Interviewer: The target is the sulfur carrier subunit of molybdopterin synthase from an Alphaproteobacteria bacterium.

Target sequence: MSGSITLTVNLFGAFRGHENGKPLTLSLPHGATLVQARSALKAALNDHPLIDDSALADETQILPEDAVFERDTQLAILPPVCGG

Starting binder, an 88-residue minibinder: SPSEAEKEEAREAFQKALDEFMEVAKGSKNPKRATKYQSMLALMFLRFLRGKVSLESYKKFLEKFRAKIEELDDEEAFEEIKADFDAN

Structure prediction before any mutation:
């Protein structure tokens, strides 16, 4: 019952078109991993092809691969940067 | 805490800066630095959403950011933007 958190994901770049740039909310278990969050994003964004290569950020950093979410969090998803 | 109108204005400004940055970044030989530029853009927006940065300060950061993106591969330009980012 008290085991879920809300991730609010701000959509930019290639992701903006799905909801006209409005933030997307995800309800996930407390302690959800970045892998679980990315999977939920894929479902919500109709398996957008850039999600697996995208970065997720909170206000302090680009989240590491082993990040977990312990509380309601504001995030941004950013498309991959092409370097050549 | 920013109003809905302020949030929408900030999102529009962020998207414009991101679009311009991503176009310049296509030619970059340093994807790690390009990713750091992109991360500063995103993190400043999230600071604004949390009320830690005013809309005015956020827009001033974006103006400086956009003025420097043609110098994407220059270390001094990066350090100038990072200093401004760290000051907010």
């Amino acid at each position: 019952m008290s085991g879920s958190i809300t991730l609010t994901v701000n959509l930019f770049g290639a992701f903006r078109g799905h909801e006209n740039g409005k933030p997307l909310t995800l309800s996930l278990p407390h302690g959800a991993t970045l892998v679980q969050a990315r999977s939920a994003l894929k479902a919500a964004l109709n398996d957008h092809p850039l999600i697996d290569d995208s970065a997720l950020a909170d206000e302090t950093q680009i989240l590491p691969e082993d990040a977990v979410f312990e509380r309601d969090t504001q995030l941004a998803i950013l498309p991959p940067v092409c370097g050549g | 805490s920013p109003s809905e109108a302020e949030k929408e204005e900030a999102r529009e400004a962020f998207q414009k800066a991101l679009d311009e940055f991503m176009e310049v970044a296509k030619g970059s030989k340093n994807p790690k630095r390009a990713t750091k530029y992109q991360s500063m853009l995103a993190l400043m927006f999230l600071r604004f959403l949390r009320g830690k940065v005013s809309l005015e300060s956020y827009k001033k950061f974006l103006e400086k950011f956009r003025a420097k993106i043609e110098e994407l591969d220059d270390e001094e330009a990066f350090e100038e933007i990072k200093a401004d980012f760290d000051a907010n």

How does it sit?

Designer: Every structure and outcome here is computed, with no binding measured. The binder's first helix lies against target Phe12, Gly13 and Arg16. Its second runs across target Leu78 and Val81 to the loop from Asp58 to Ile62, where binder Arg50 and Lys52 form salt bridges with target Glu59.

Interviewer: Binder Leu43 rests on target Glu59, Thr60 and Gln61. What does Leu43 to Ile do to the complex?

Designer: It is predicted to strengthen it, so this becomes the parent, the design we build on. Ile keeps those contacts, and binder Arg47 gains a hydrogen bond to the target's Glu59 backbone. Branching nearer the backbone may seat the helix better against this loop.

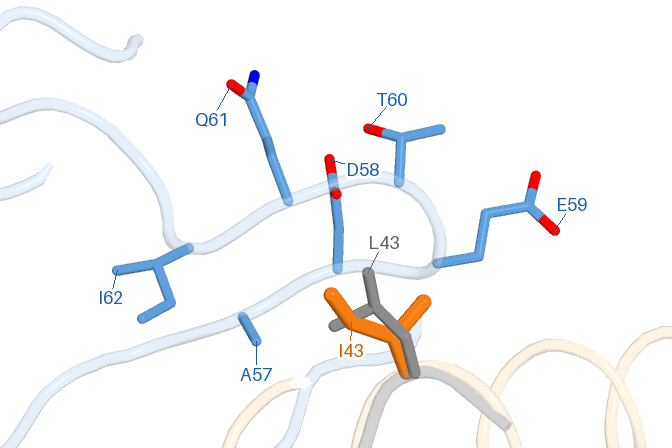
Leu43 to Ile beside target Glu59, Thr60 and Gln61, with the old side chain gray, the new orange and target residues blue. In every panel, a dashed line is a polar contact in that particular model; the text goes by what most predictions agree on, which may be fewer bonds.

Interviewer: Thr35 grazes target Ile62 and Val81, while Leu46 lies on Asp58, Glu59 and Gln74 to Ala76. Does Thr35 to Phe with Leu46 to Asn hold more tightly?

Designer: Seemingly not; the modelled grip loosens. Phe meets target Ala55 and Ile62. Asn bonds to the backbone of target Ala57 and Asp58 but leaves the Gln74 strand. That site may prefer nonpolar packing, though either substitution could be responsible.

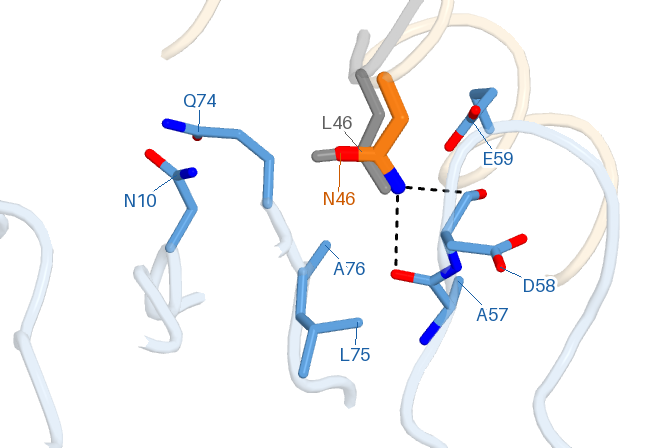
Leu46 to Asn among target Ala57 to Glu59 and Gln74 to Ala76.

Interviewer: Asp19 has no stable partner, and Arg47 bonds to target Glu59. Would Asp19 to Tyr with Arg47 to Met improve the binder?

Designer: Probably not; the prediction is worse. Tyr bonds to the target's Gly13 backbone, but Met cannot replace arginine's hydrogen bond and binder Lys52 packs less against Glu59. Those losses may outweigh the gain.

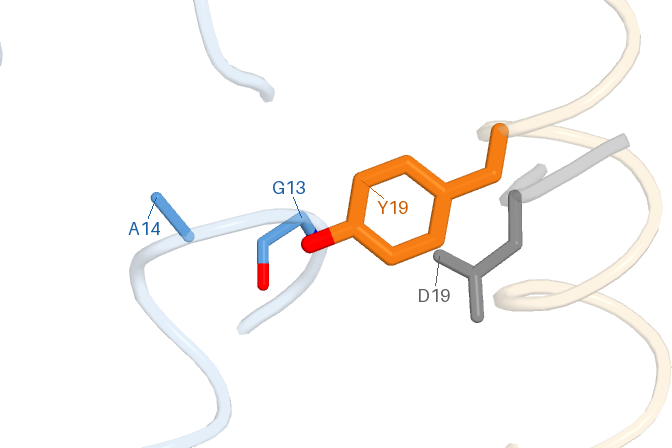
Asp19 to Tyr near target Gly13 and Ala14.

Interviewer: Met22 touches target Val81, and Ile43 the Glu59 loop. Is Met22 to Val with Ile43 to Leu stronger, weaker or unchanged?

Designer: Much weaker, as predicted. Val finds no lasting contact, Leu loses target Glu59, and binder Arg47 loses its backbone bond. Undoing the earlier gain plausibly explains part of the drop.

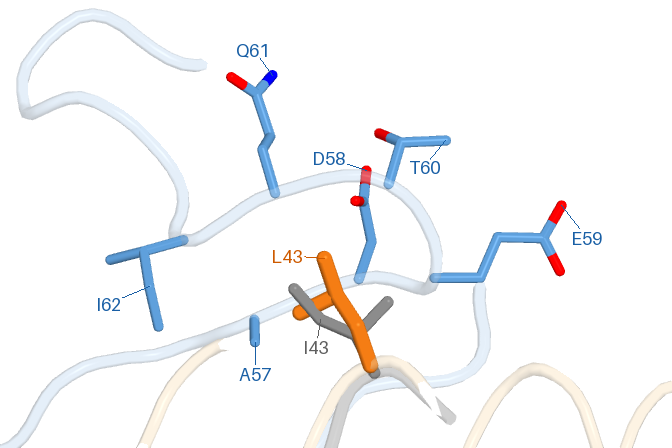
Ile43 to Leu beside target Glu59, Thr60 and Gln61.

Interviewer: What does Met22 to Pro, again at the contact with target Val81, do to the complex?

Designer: It weakens it in the model. Pro makes no consistent contact, and binder Gln38 loses its bond to the target's Pro79 backbone. Proline lacks a backbone NH and may distort the helix.

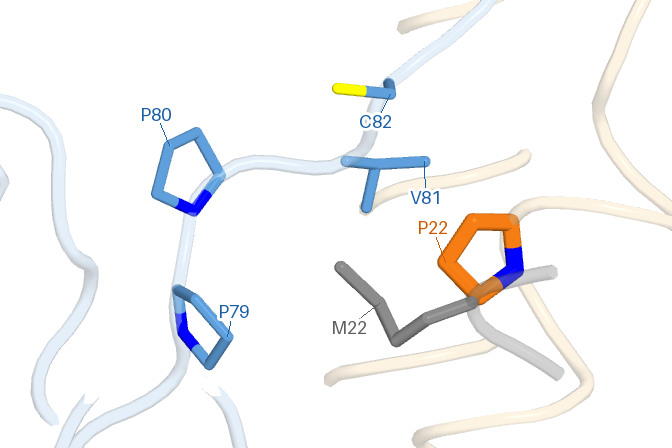
Met22 to Pro near target Pro79 to Cys82.

Interviewer: Phe45 covers target Asn10 and Phe12, and Leu49 brushes Asn10 and Gln74. Does Phe45 to His with Leu49 to Ile grip more tightly?

Designer: Seemingly not; the computed hold is looser. Ile settles on target Gln74, while His keeps Phe12 but loses Asn10. A smaller, more polar ring may cover this patch poorly, though His is not tested alone.

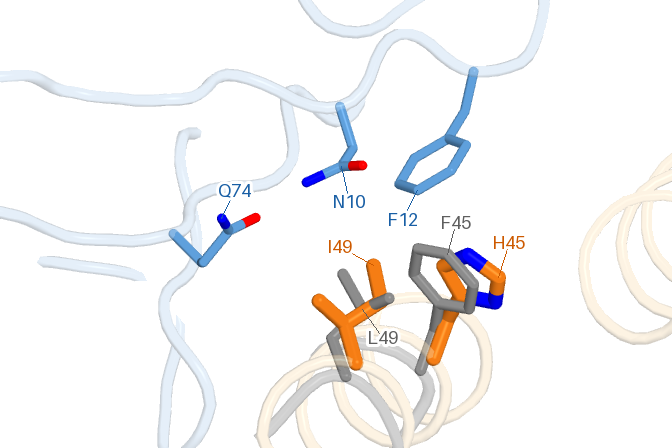
Phe45 to His and Leu49 to Ile by target Asn10, Phe12 and Gln74.

Interviewer: Met22 still touches target Val81, and Arg50 pairs with Glu59. Would Met22 to Gln with Arg50 to Val make a better binder?

Designer: Probably, yes; it is predicted better and becomes the parent. Gln only skims target Pro79 and Pro80, while binder Phe21 takes up Val81. Val gives up the salt bridge but lies on target Glu59 and Gln74. Compact packing may be worth more here than an exposed charge pair.

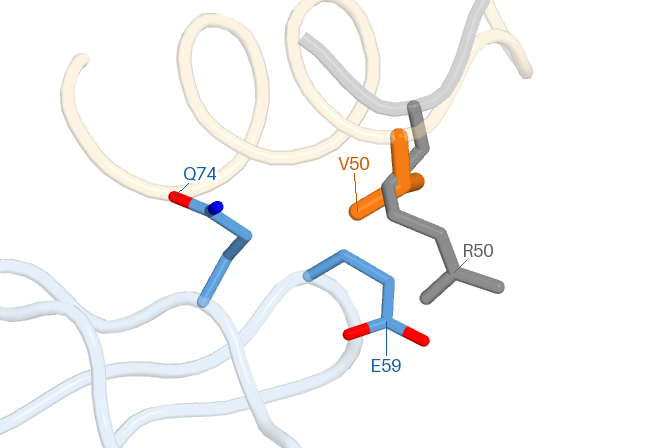
Arg50 to Val beside target Glu59 and Gln74.

Interviewer: Gln15 touches target Phe12 and Arg16 and bonds to the Gly13 backbone; Phe21 meets Val81. Where does Gln15 to Asn with Phe21 to Leu fall: stronger, weaker or unchanged?

Designer: Essentially unchanged in the prediction, so the parent stays. Asn keeps only target Arg16, and Leu loses Val81. A new bond from binder Arg11 to target Asn10 may compensate.

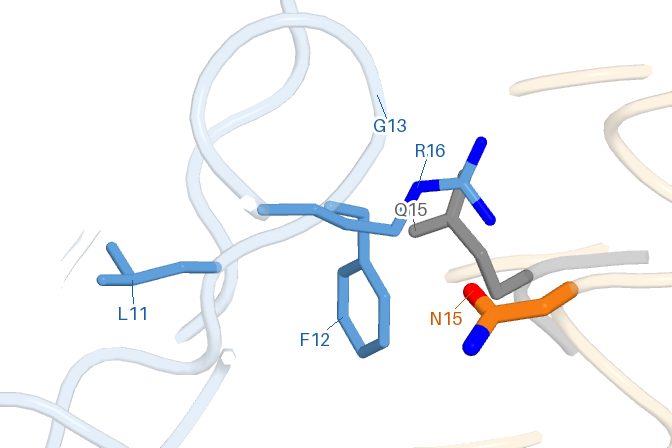
Gln15 to Asn near target Phe12, Gly13 and Arg16.

Interviewer: Gln22 skims target Pro79 and Pro80, and Leu49 brushes Asn10 and Gln74. What does Gln22 to Arg with Leu49 to Phe do?

Designer: It is expected to weaken the complex. Arg bonds to the target's Pro80 backbone and Phe leans on Gln74, so the contacts don't explain the decline.

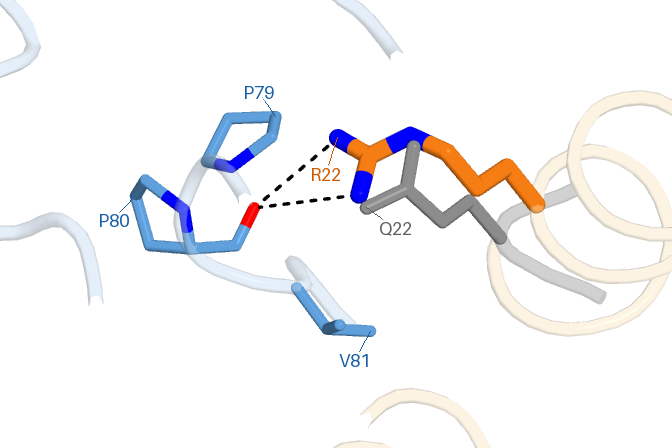
Gln22 to Arg near target Pro79, Pro80 and Val81.

Interviewer: Ser39 sits against target Ile62. Does Ser39 to Leu tighten the hold?

Designer: Seemingly not; the predicted grip loosens sharply. Leu touches target Ile62 and Leu78, but binder Arg11 and Gln15 lose target Phe12, and the Gly13 bond goes. The extra bulk probably levers the first helix away.

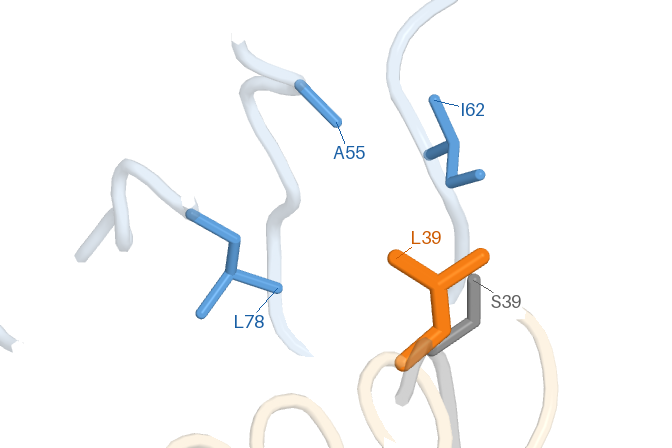
Ser39 to Leu among target Ala55, Ile62 and Leu78.

Interviewer: Pro31 has no regular partner, while Leu46 spans target Ala57 to Glu59 and Gln74 to Ala76. Would Pro31 to Lys with Leu46 to Val help?

Designer: Probably, yes; it models better and is the new parent. Lys reaches target Cys82, and Val keeps Asp58, Glu59, Gln74 and Leu75. Binder Leu49 now rests on target Gln74, and binder Arg11 bonds to target Asn10. A smaller nonpolar residue may let the helix settle, but the credit can't be divided.

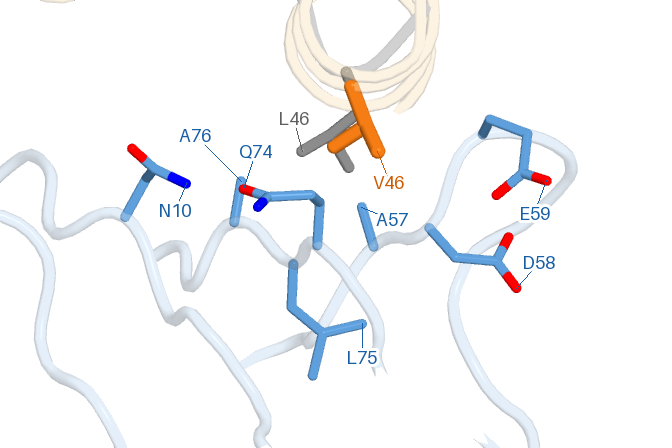
Leu46 to Val among target Ala57 to Glu59 and Gln74 to Ala76.

Interviewer: Gln22 grazes target Pro79 to Val81, and Val50 lies on Glu59 and Gln74. Is Gln22 to Met with Val50 to Arg stronger, weaker or the same?

Designer: Weaker, by prediction. Met hardly meets the target. Arg restores its salt bridge, but binder Lys52 loses packing on target Glu59, perhaps through crowding. This supports the earlier pair without separating its members.

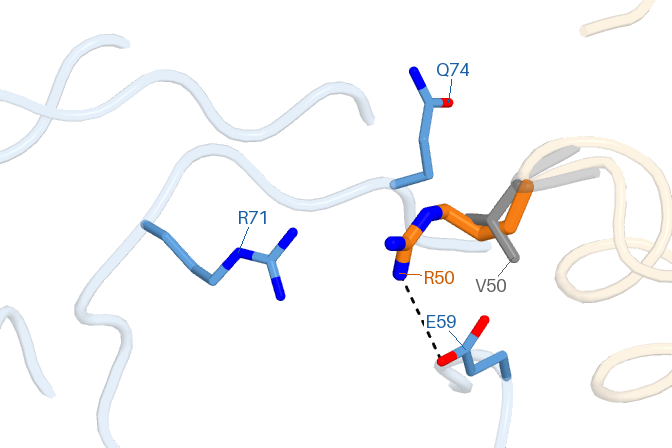
Val50 to Arg near target Glu59, Arg71 and Gln74.

Interviewer: Gln38 touches target Leu78 and Val81 and bonds to the Pro79 backbone. What does Gln38 to Leu do to the complex?

Designer: Nothing notable in the model. Leu retains only target Leu78, so the hydrogen bond seems dispensable here. The parent stays.

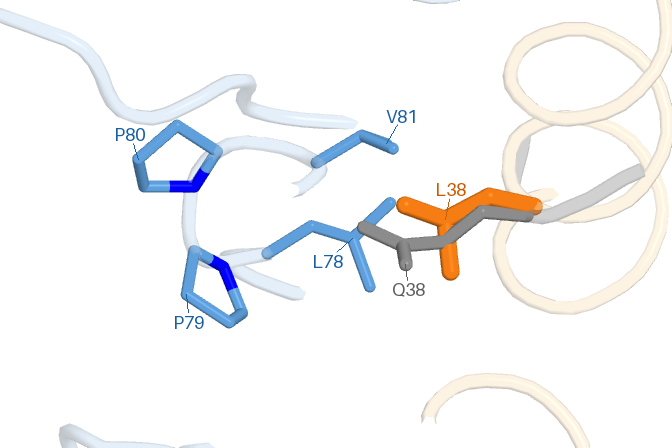
Gln38 to Leu beside target Leu78 to Val81.

Interviewer: Thr35 just brushes target Val81. Does Thr35 to Arg, together with Gln38 to Leu at that same patch, hold more tightly?

Designer: Seemingly not; the modelled grip stays similar, and neither is kept. Both residues lie on target Val81, and Leu also on Leu78. More contact at this edge apparently adds little.

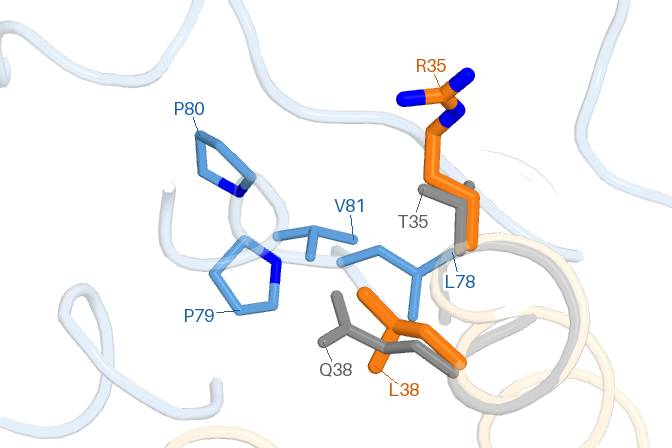
Gln38 to Leu and Thr35 to Arg by target Leu78 to Val81.

Interviewer: Ala42 rests on target Leu78. Would Ala42 to Gly improve things?

Designer: Probably not; the prediction looks unchanged, so Ala stays. Gly scarcely touches the target, and binder Lys52 loses its salt bridge. New contacts from binder Phe21 and Gln22 to target Val81 and Pro80 may offset that.

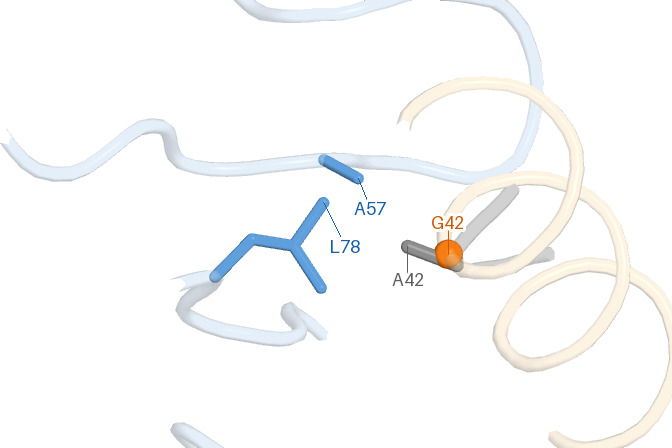
Ala42 to Gly near target Ala57 and Leu78.

Interviewer: Gln15 and Gln38 bond to the backbone of target Gly13 and Pro79, respectively. Is Gln15 to Asn with Gln38 to Leu stronger, weaker or unchanged?

Designer: A weaker binder, as computed. Asn touches target Phe12 and bonds to Arg16, and Leu covers Leu78 and Val81, but both backbone bonds vanish. Each substitution appeared in a neutral design, so losing both bonds may be what costs.

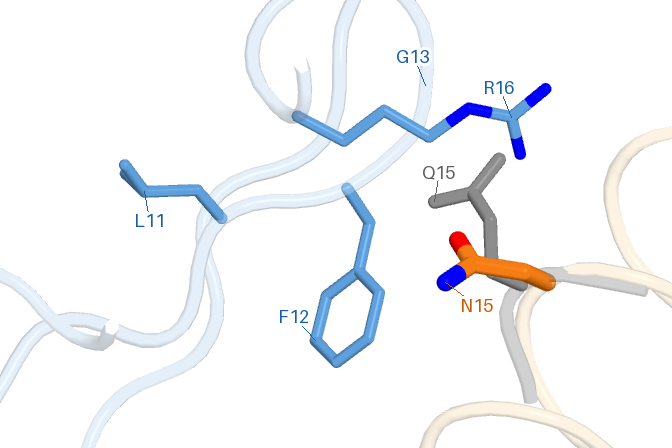
Gln15 to Asn near target Phe12, Gly13 and Arg16.

Interviewer: Ile43 lies on target Glu59 to Gln61, and Arg47 bonds to the Glu59 backbone. What does Ile43 to Val with Arg47 to Phe do?

Designer: It weakens the predicted complex. Val keeps the same partners, but Phe touches target Glu59 without bonding, and binder Lys52 loses its salt bridge. As with Met47, the missing arginine is a plausible cause, though it never changes alone.

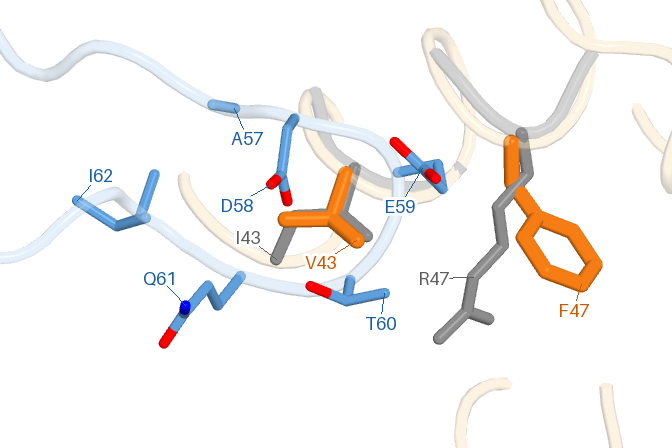
Ile43 to Val and Arg47 to Phe along target Ala57 to Ile62.

Interviewer: Which design is best overall?

Designer: The one carrying Met22 to Gln, Pro31 to Lys, Leu43 to Ile, Leu46 to Val and Arg50 to Val. It is predicted to be far better than the start, with a confidently modelled interface.

Final sequence: SPSEAEKEEAREAFQKALDEFQEVAKGSKNKKRATKYQSMLAIMFVRFLVGKVSLESYKKFLEKFRAKIEELDDEEAFEEIKADFDAN

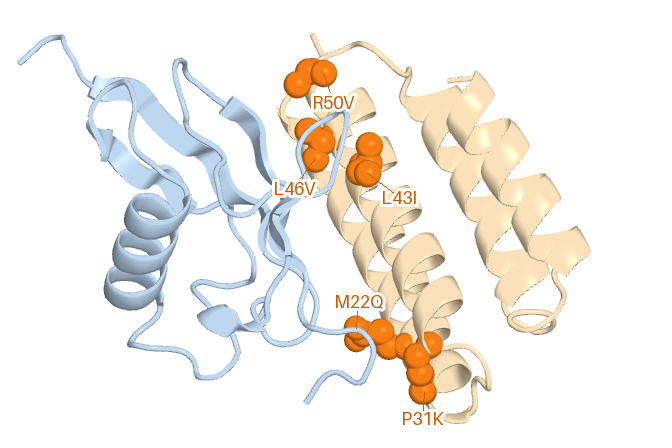
The final complex, target pale blue and binder pale orange, with side chains that differ from the start as orange spheres.

Interviewer: What does this target want from a binder?

Designer: The predictions favor branched nonpolar residues around the target's Glu59 loop and Gln74 strand: binder Ile43, Val46 and Val50, with Arg47 bonding to the Glu59 backbone and Lys52 pairing with its charge. Only Ile43's benefit is isolated. Binder Phe14, Leu18 and Phe45 cover target Phe12, and the first two also meet Leu78, though neither is varied. The models also favor keeping position 39 small and at least one of the backbone-bonding glutamines at 15 and 38. They argue against proline at 22 and bulk at 39 and, more tentatively, against polar residues at 45 or 46 and nonpolar replacements for Arg47.